# Mutating an antibody Fv against a MoaD/ThiS family protein

The target was a MoaD/ThiS family protein from Streptosporangiales.

Target sequence: MTTFRVSGALLRFTDFQPRLRVADGTVQSAIDELVGRYPGMAEVLYDRNGRLRRTHRFALNGELLTGRFLHLEVGSDDQIDILLAVSGG

Starting Fv, numbered sequentially along each chain: VH: EVQLVESGGGLVKPGGSLRLSCAASGFTFSDYSMSWVRQTPEKRLEWVATISFKGNRRYFPDSVQGRFTISRDNAKNSLYLQMNSLRAEDTAVYYCARIEKNEFIPAMDSWGQGTTVTVSS VL: DIVMTQTPLSLSVTPGQPASISCKSSQSLEDYTDKNYLNWYLQKPGQSPQLLIYLASNRFSGVPDRFSGSGSGTDFTLKISRVEAEDVGVYYCLQLYDYPYTFGGGTKVEIK

The two are predicted to dock like this:
């Protein structure tokens, strides 16, 4: 099982559960399972065309995911965080 | 000053093994993901491996997958590349490189001077 | 794998004249945040590569403003507005969009 971690304003969409176990697979399949379990997340993460919104980013084990990342494999030692996108550094 | 110093290169026969080391100083090593990149005698640059800053994710191209292992010891500020089943095409200068932790600068921003690996009969 | 094609293979430039190097990728390097994961490096004779440009167009700290990057998607350009003797070396583009990370074949810049 892969761990999905949500925080802040996103907690209201997961019944205030900050850590969620999802099946191992890819980053995409983990997001699909999260959205399937908590449908309110779909409108937060995706636009009406089914594309990821720029409002949120994803991190894998504390490292920001960039480029082509949805196909990356995830396993039982992995944690995915959903982060609010901010500029600056 | 950021410094990366590779060592462990040498001459080895095909099928042999070598272990490369990279000593890091001048920055908080445990905050940075690290890569190995090699430069062939033809001067082509090839990415070889990346290890996450926590050490729990490792990435390799198909050309070295299963033969090379990347590791780090954050207490010793050291990065390692274990190379097994070496082939002639692995002959190259091997660089370690730091991946910038600033999410807005996705780049290998500091490189060592390299260590030479020669695989020859 | 994303193939990175650099042209020309070499340039011979009169000092003070501009230079332009092309890098083309076999796939778009633009992610959903509209960033292009293309970096430029210079390897001076006898040295390791050094970062010049990240995310297609941003100069890395300490890089002179005569270097500029542009492009998006699959087509990228590095320009040197006035080539100086210290700019001699081999220039490489690198994509960090998808594994395996891949470099262009290099462009050798010389002074004539």
């Amino acid at each position: 099982m892969t761990t999905f971690r949500v925080s802040g304003a996103l907690l209201r969409f997961t019944d205030f559960q900050p850590r969620l176990r999802v099946a191992d697979g890819t980053v995409q399949s983990a997001i699909d399972e999260l959205v399937g379990r908590y449908p309110g997340m779909a409108e937060v993460l995706y636009d009406r065309n089914g594309r990821l919104r720029r409002t949120h980013r994803f991190a894998l084990n504390g490292e920001l995911l960039t480029g082509r990342f949805l196909h990356l494999e995830v396993g039982s030692d992995d944690q995915i965080d959903i982060l609010l996108a901010v500029s600056g550094g | 000053e950021v410094q990366l110093v590779e060592s462990g290169g040498g001459l080895v026969k095909p099928g042999g093994s070598l272990r490369l080391s990279c000593a890091a100083s001048g920055f908080t090593f445990s905050d940075y993901s690290m890569s190995w990149v090699r430069q062939t005698p033809e001067k082509r640059l090839e990415w070889v491996a990346t290890i996450s800053f926590k050490g729990n994710r490792r990435y390799f191209p198909d050309s070295v997958q299963g033969r090379f292992t990347i590791s780090r010891d954050n207490a010793k500020n050291s990065l390692y590349l274990q190379m097994n089943s070496l082939r002639a095409e692995d002959t190259a200068v091997y660089y370690c490189a730091r991946i910038e932790k600033n999410e807005f600068i996705p780049a290998m921003d500091s490189w060592g001077q390299g260590t030479t690996v020669t695989v020859s009969s | 794998d994303i193939v990175m094609t650099q042209t020309p293979l070499s340039l011979s430039v009169t000092p003070g004249q501009p230079a332009s190097i092309s890098c083309k990728s076999s796939q778009s390097l633009e992610d959903y945040t509209d960033k292009n994961y293309l970096n430029w490096y210079l390897q001076k004779p006898g040295q390791s590569p050094q970062l010049l440009i990240y995310l297609a167009s941003n100069r890395f700290s300490g890089v002179p403003d005569r270097f500029s990057g542009s492009g998006s998607g699959t087509d990228f350009t590095l320009k040197i507005s006035r080539v100086e003797a210290e700019d001699v070396g081999v220039y490489y583009c690198l994509q960090l969009y998808d594994y395996p990370y891949t470099f262009g074949g290099g462009t050798k810049v010389e002074i004539k």

All structures and binding outcomes described here were predicted computationally, and none was measured.

## CDR-L3 at the target's Gly67 and Arg68

In round 1, light-chain Y97R scored far below the starting design and was discarded. Tyr97 had rested against target Gly67 and Arg68, sharing a backbone hydrogen bond with the latter. With arginine there, the complex could not be modelled with confidence. A charged group may have been a poor substitute for a neutral ring in this spot.

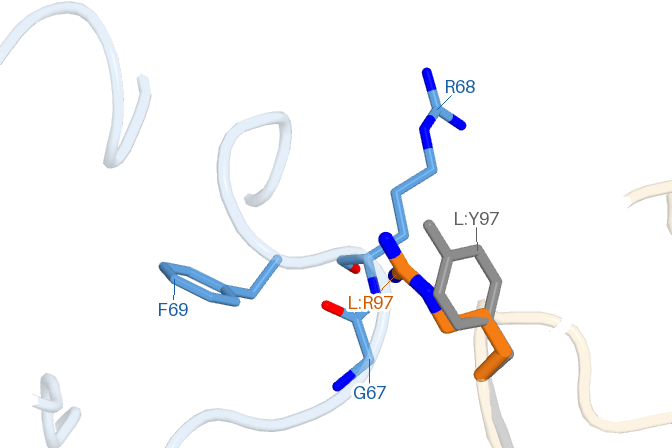
Light-chain Y97R, overlaid on the earlier design's pose near target Gly67, Arg68 and Phe69, with the old side chain gray, the new one orange and the target blue. Throughout, dashed lines are the polar contacts of just the one model drawn; the description keeps to bonds found in a majority of the models.

## The heavy-chain loops along Asn61 to Leu64 and Asp78

Round 2 brought heavy-chain F53V, in CDR-H2, which was predicted to bind better and became the working design. Phe53 had lain across target Gly62 and Glu63; valine kept the Glu63 contact and hydrogen-bonded to it through the backbone. The smaller side chain probably let the loop settle closer. Heavy-chain Glu103 also gained a salt bridge with target Arg57.

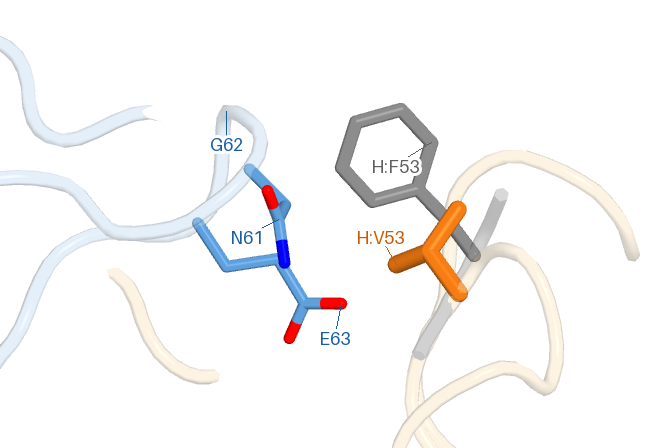
Heavy-chain F53V with target Asn61, Gly62 and Glu63.

Heavy-chain N102T, in CDR-H3, outperformed the working design in silico in round 3 and was carried forward. Both side chains only grazed target Leu64, so any benefit was probably indirect. Heavy-chain Lys54 now met target Asn61 and heavy-chain Asn56 hydrogen-bonded to target Asp78, although heavy-chain Ser33 and Arg57 lost their hydrogen bonds to target Glu63 and Glu73, respectively.

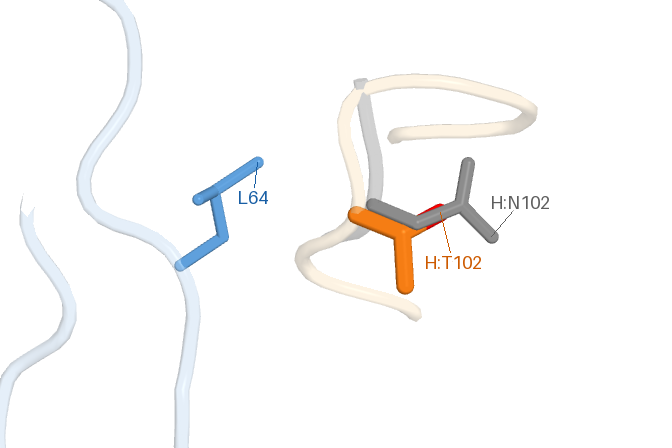
Heavy-chain N102T beside target Leu64.

In round 4, heavy-chain K54L was computed to be strongly unfavorable. Leucine preserved the packing against target Asn61 but could not reproduce lysine's hydrogen bond to the backbone of target Asp77. Across the interface, light-chain Asp31 and Asp98 lost hydrogen bonds to target Gly67 and His71. This acidic edge of the target seemed to suit lysine's amine better than a hydrocarbon.

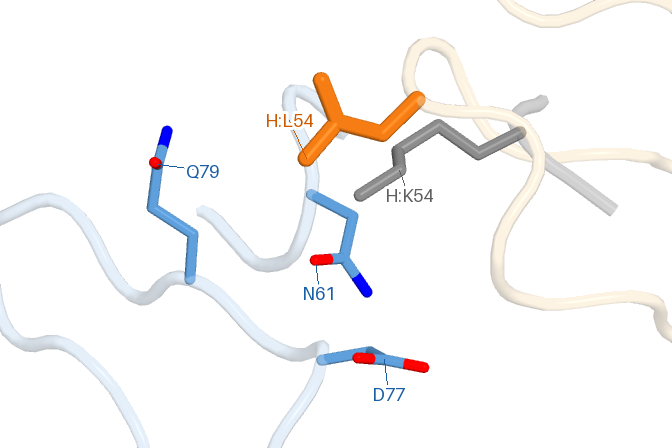
Heavy-chain K54L with target Asn61, Asp77 and Gln79.

Heavy-chain N56L, in round 5, scored level with the working design and was not adopted. It exchanged asparagine's hydrogen bond to target Asp78 for packing against target Asn61. That bond was apparently replaceable, at least by a neutral residue of similar size.

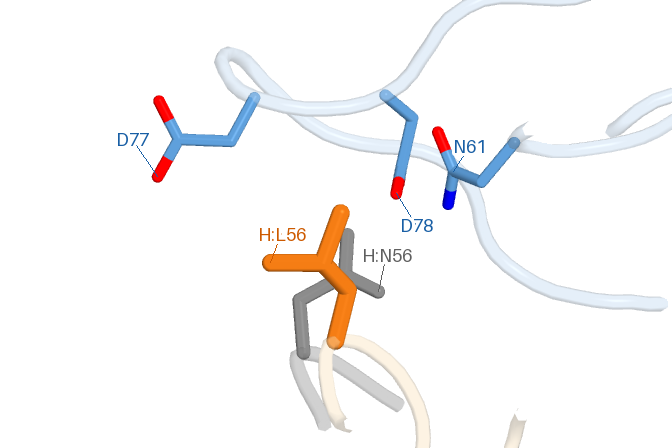
Heavy-chain N56L with target Asn61, Asp77 and Asp78.

Round 6 tested heavy-chain K101N, which was inferior by the score. Lys101, in CDR-H3, had only brushed target Glu63 and Leu64, whereas asparagine hydrogen-bonded to Glu63. However, heavy-chain Lys54 and Asn56 lost their contacts with target Asn61 and Asp78. Giving up a positive charge near a glutamate may have cost more than the new bond returned.

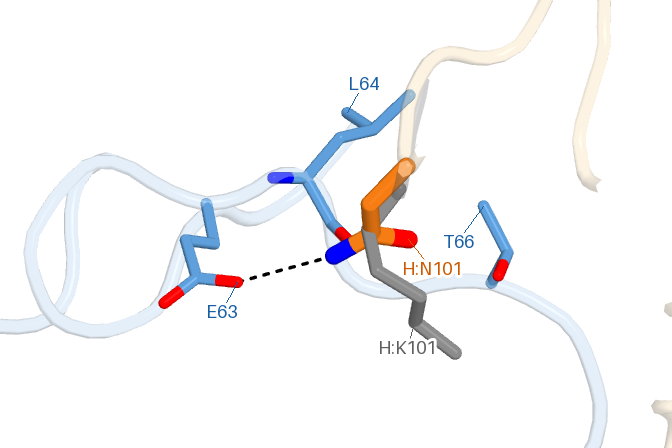
Heavy-chain K101N with target Glu63, Leu64 and Thr66.

With heavy-chain N56R, in round 7, the Fv was predicted to bind much worse. Arginine left target Asp78 to lie against Asp77 and hydrogen-bond to its backbone, forming no salt bridge. Heavy-chain Lys54 parted from target Asn61, and light-chain Asp98 and Tyr99 lost their hold on target His71 and Leu72. A long cation beside heavy-chain Lys54 and Arg57 may have disturbed the fit in a way leucine had not.

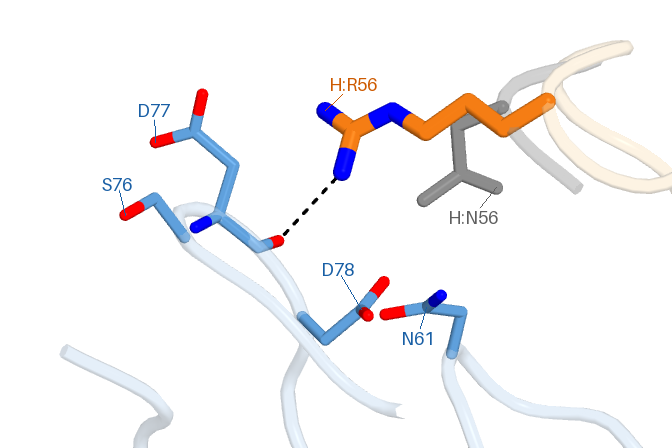
Heavy-chain N56R with target Asn61, Ser76, Asp77 and Asp78.

## The light-chain tyrosines

In round 8, light-chain Y97D underperformed by a wide margin in silico. Aspartate kept the backbone hydrogen bond to target Arg68 and added a salt bridge, but the ring's packing on Gly67 and Arg68 disappeared, as did the salt bridge from neighboring light-chain Asp98. The ion pair had merely changed hands, and a complementary charge seemed no replacement for packing.

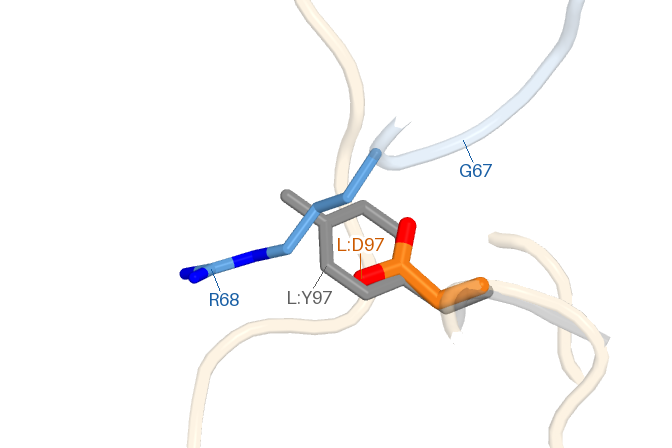
Light-chain Y97D with target Gly67 and Arg68.

Light-chain Y97V, in round 9, was computed to be about neutral, leaving the working design unchanged. Valine retained the packing on target Gly67 and the backbone bond to Arg68. Light-chain Asp98 again lost its salt bridge, while light-chain Gln27 and Ser28 gained hydrogen bonds to Arg68. A small nonpolar side chain thus appeared sufficient.

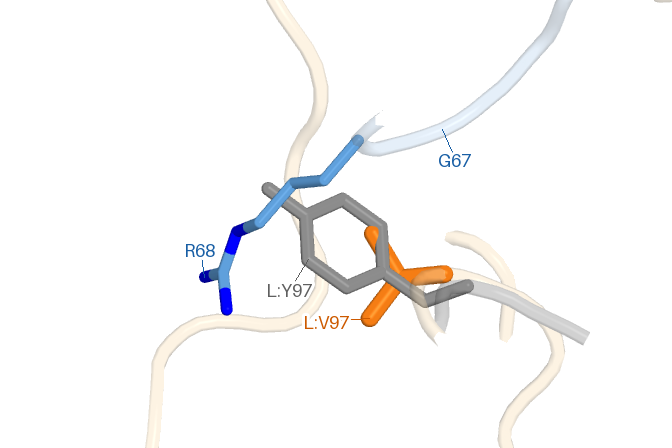
Light-chain Y97V with target Gly67 and Arg68.

Round 10 introduced light-chain Y32F, in CDR-L1, and it scored far below the working design. Phenylalanine nestled among target Leu52, Arg53, Arg54 and Phe69 as tyrosine had, but lacked the hydroxyl that bonded to the backbone of target His56. No other contact changed, which pointed to that hydrogen bond as the cause. An enclosed backbone group is generally costly to leave without a partner.

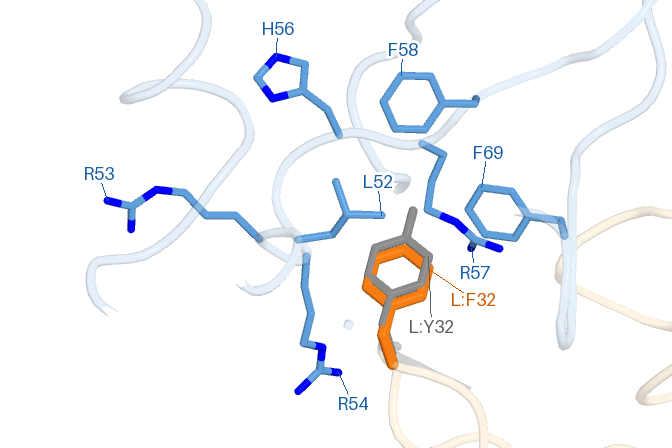
Light-chain Y32F with target Leu52, Arg53, Arg54, His56, Arg57, Phe58 and Phe69.

Light-chain Y37W, in round 11, was predicted to bind worse. Tyr37, also in CDR-L1, had covered target Thr66 and Gly67; tryptophan lay against Leu64 and Thr66 instead, and light-chain Asp31 lost its hydrogen bond to the Gly67 backbone. The larger ring may have held CDR-L1 away from this part of the target loop.

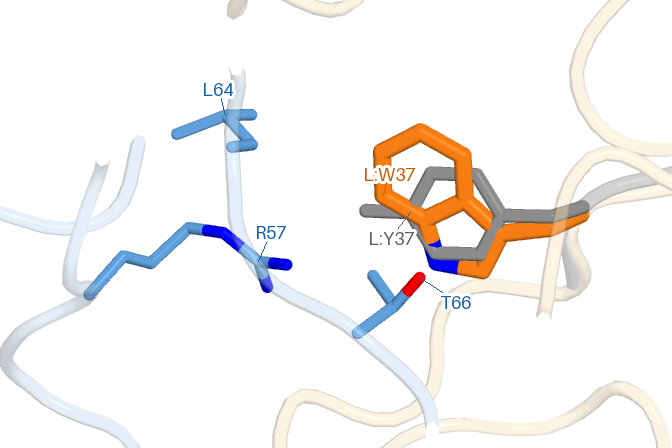
Light-chain Y37W with target Arg57, Leu64 and Thr66, the old binder overlaid on the new pose.

## The ends of CDR-H2 and CDR-H3

In round 12, heavy-chain R57Q was neither superior nor inferior by the score and was not kept. Arginine's salt bridge with target Asp78 gave way to glutamine packing on target Leu60. Heavy-chain Asn56 also let go of Asp78, while heavy-chain Ser33 regained its hydrogen bond to target Glu63. Bonds to Asp78 again looked exchangeable.

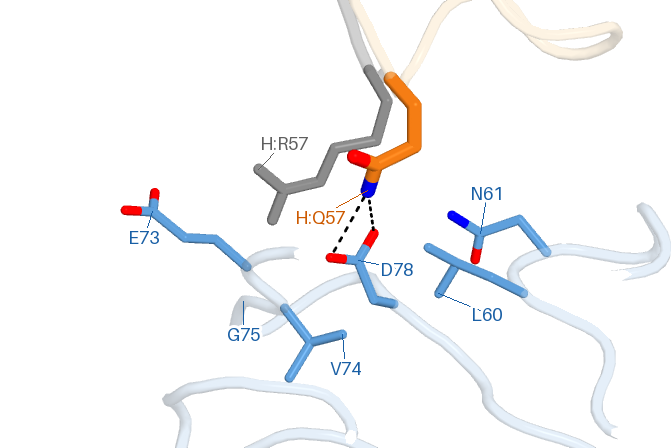
Heavy-chain R57Q with target Leu60, Asn61, Glu73, Val74, Gly75 and Asp78.

Heavy-chain P106V, in round 13, was computed to be favorable and entered the working design. Proline had made no consistent contact, and valine only skimmed target Thr66. However, heavy-chain Lys101 now packed against Thr66, and heavy-chain Glu103 shifted from target Leu64 to Val86. Removing proline's backbone constraint plausibly let CDR-H3 seat its other side chains better.

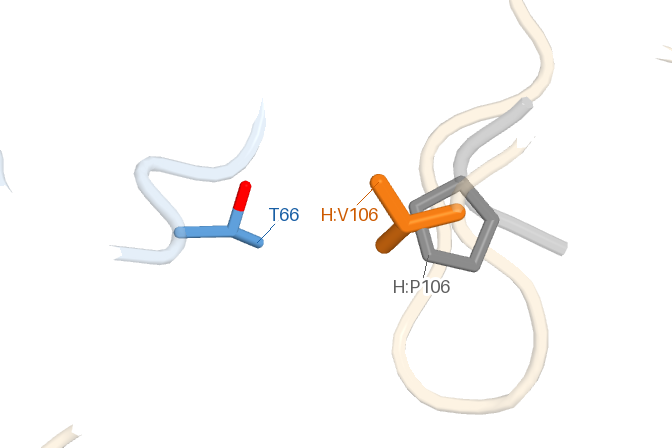
Heavy-chain P106V beside target Thr66.

## The light chain at the target's Arg54 and Arg68

Round 14 tested light-chain D98L, which was markedly inferior by the score. Asp98 had formed a salt bridge with target Arg68 and a hydrogen bond with His71; leucine offered only packing on Gly67 and Arg68. Light-chain Asp31 also lost its bond to target Gly67. Since the salt bridge had been lost harmlessly in round 9, the His71 bond may have mattered more.

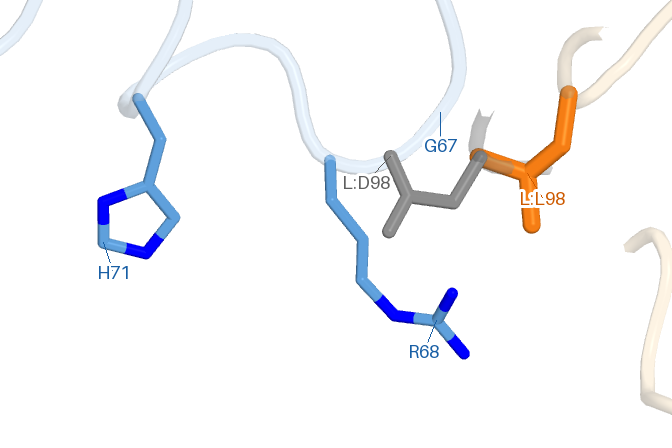
Light-chain D98L with target Gly67, Arg68 and His71.

Light-chain D34Q, in round 15, performed on a par with the working design in silico and was set aside. Glutamine still lay against target Arg54, with a hydrogen bond replacing aspartate's salt bridge. A neutral polar partner seemed enough for this arginine.

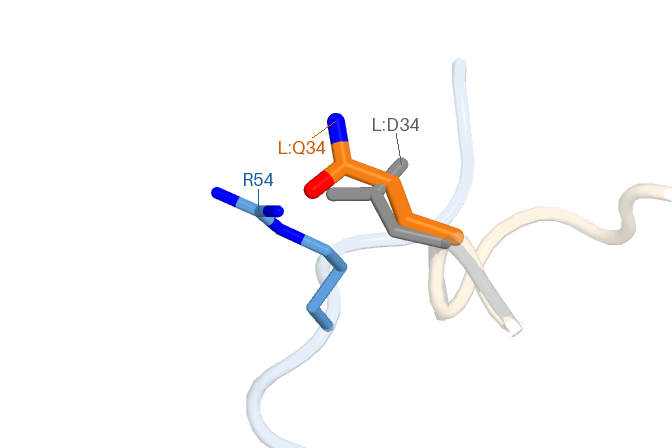
Light-chain D34Q beside target Arg54.

In round 16, light-chain Y97K was predicted to bind far worse. Lysine still touched target Gly67, but the packing on Arg68 was gone and the backbone hydrogen bond moved from Arg68 to Thr66. Heavy-chain Val53 and Glu103 lost their bonds to target Glu63 and Arg57, suggesting a wider shift. Charge of either sign appeared unwelcome at position 97.

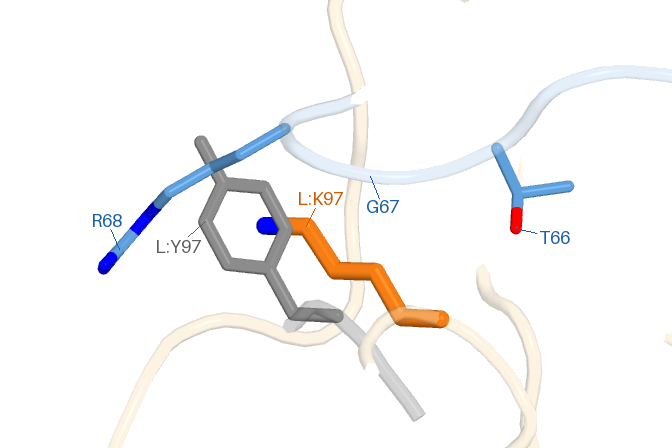
Light-chain Y97K with target Thr66, Gly67 and Arg68.

Light-chain Y97W, in round 17, scored about the same as the working design and was not adopted. Tryptophan reproduced tyrosine's packing on target Gly67 and Arg68 and its backbone bond, while light-chain Tyr37 replaced Asp31 as the hydrogen-bonding partner of Gly67. Taken with valine, this suggested that hydrophobic character mattered more here than size.

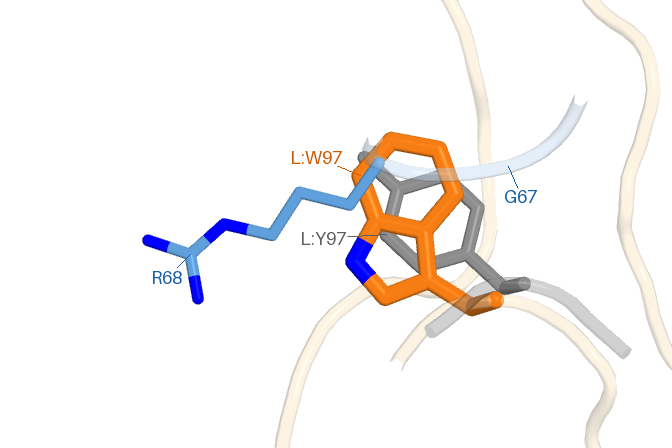
Light-chain Y97W with target Gly67 and Arg68.

## What the target wants from a binder

The best design, reached in round 13, carried heavy-chain F53V + N102T + P106V and the original light chain. It was predicted to bind far better than the starting Fv, with a confidently modelled interface.

Final Fv: VH: EVQLVESGGGLVKPGGSLRLSCAASGFTFSDYSMSWVRQTPEKRLEWVATISVKGNRRYFPDSVQGRFTISRDNAKNSLYLQMNSLRAEDTAVYYCARIEKTEFIVAMDSWGQGTTVTVSS VL: DIVMTQTPLSLSVTPGQPASISCKSSQSLEDYTDKNYLNWYLQKPGQSPQLLIYLASNRFSGVPDRFSGSGSGTDFTLKISRVEAEDVGVYYCLQLYDYPYTFGGGTKVEIK

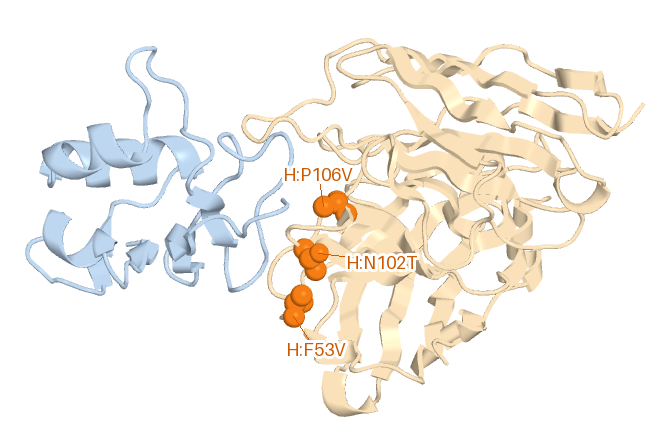
The whole final complex, with the target pale blue, the binder pale orange and the side chains that differ from the start as orange spheres.

On the light chain, the predictions favored Tyr32, with its ring among target Leu52, Arg53, Arg54 and Phe69 and its hydroxyl on the His56 backbone. Along target Thr66 to His71, they favored tyrosine over tryptophan at position 37, an uncharged, hydrophobic residue at 97, and aspartate at 98 to reach Arg68 and His71. Position 34 accepted either aspartate or glutamine opposite target Arg54.

On the heavy chain, they favored a compact valine at 53 against target Glu63, and lysines at 54 and 101 near target Asn61 and Thr66. Thr102 and Val106 probably helped by shaping CDR-H3, whose Glu103 paired with target Arg57 and whose untested Phe104 covered the target's C-terminal tail. Heavy-chain positions 56 and 57 each tolerated a neutral replacement that gave up its bond to target Asp78.

The predictions argued against removing the hydroxyl of light-chain Tyr32, placing a charge at light-chain 97, substituting leucine for light-chain Asp98 or heavy-chain Lys54, and introducing arginine at heavy-chain 56. A new hydrogen bond or salt bridge was no assurance of better predicted binding when contacts elsewhere were lost.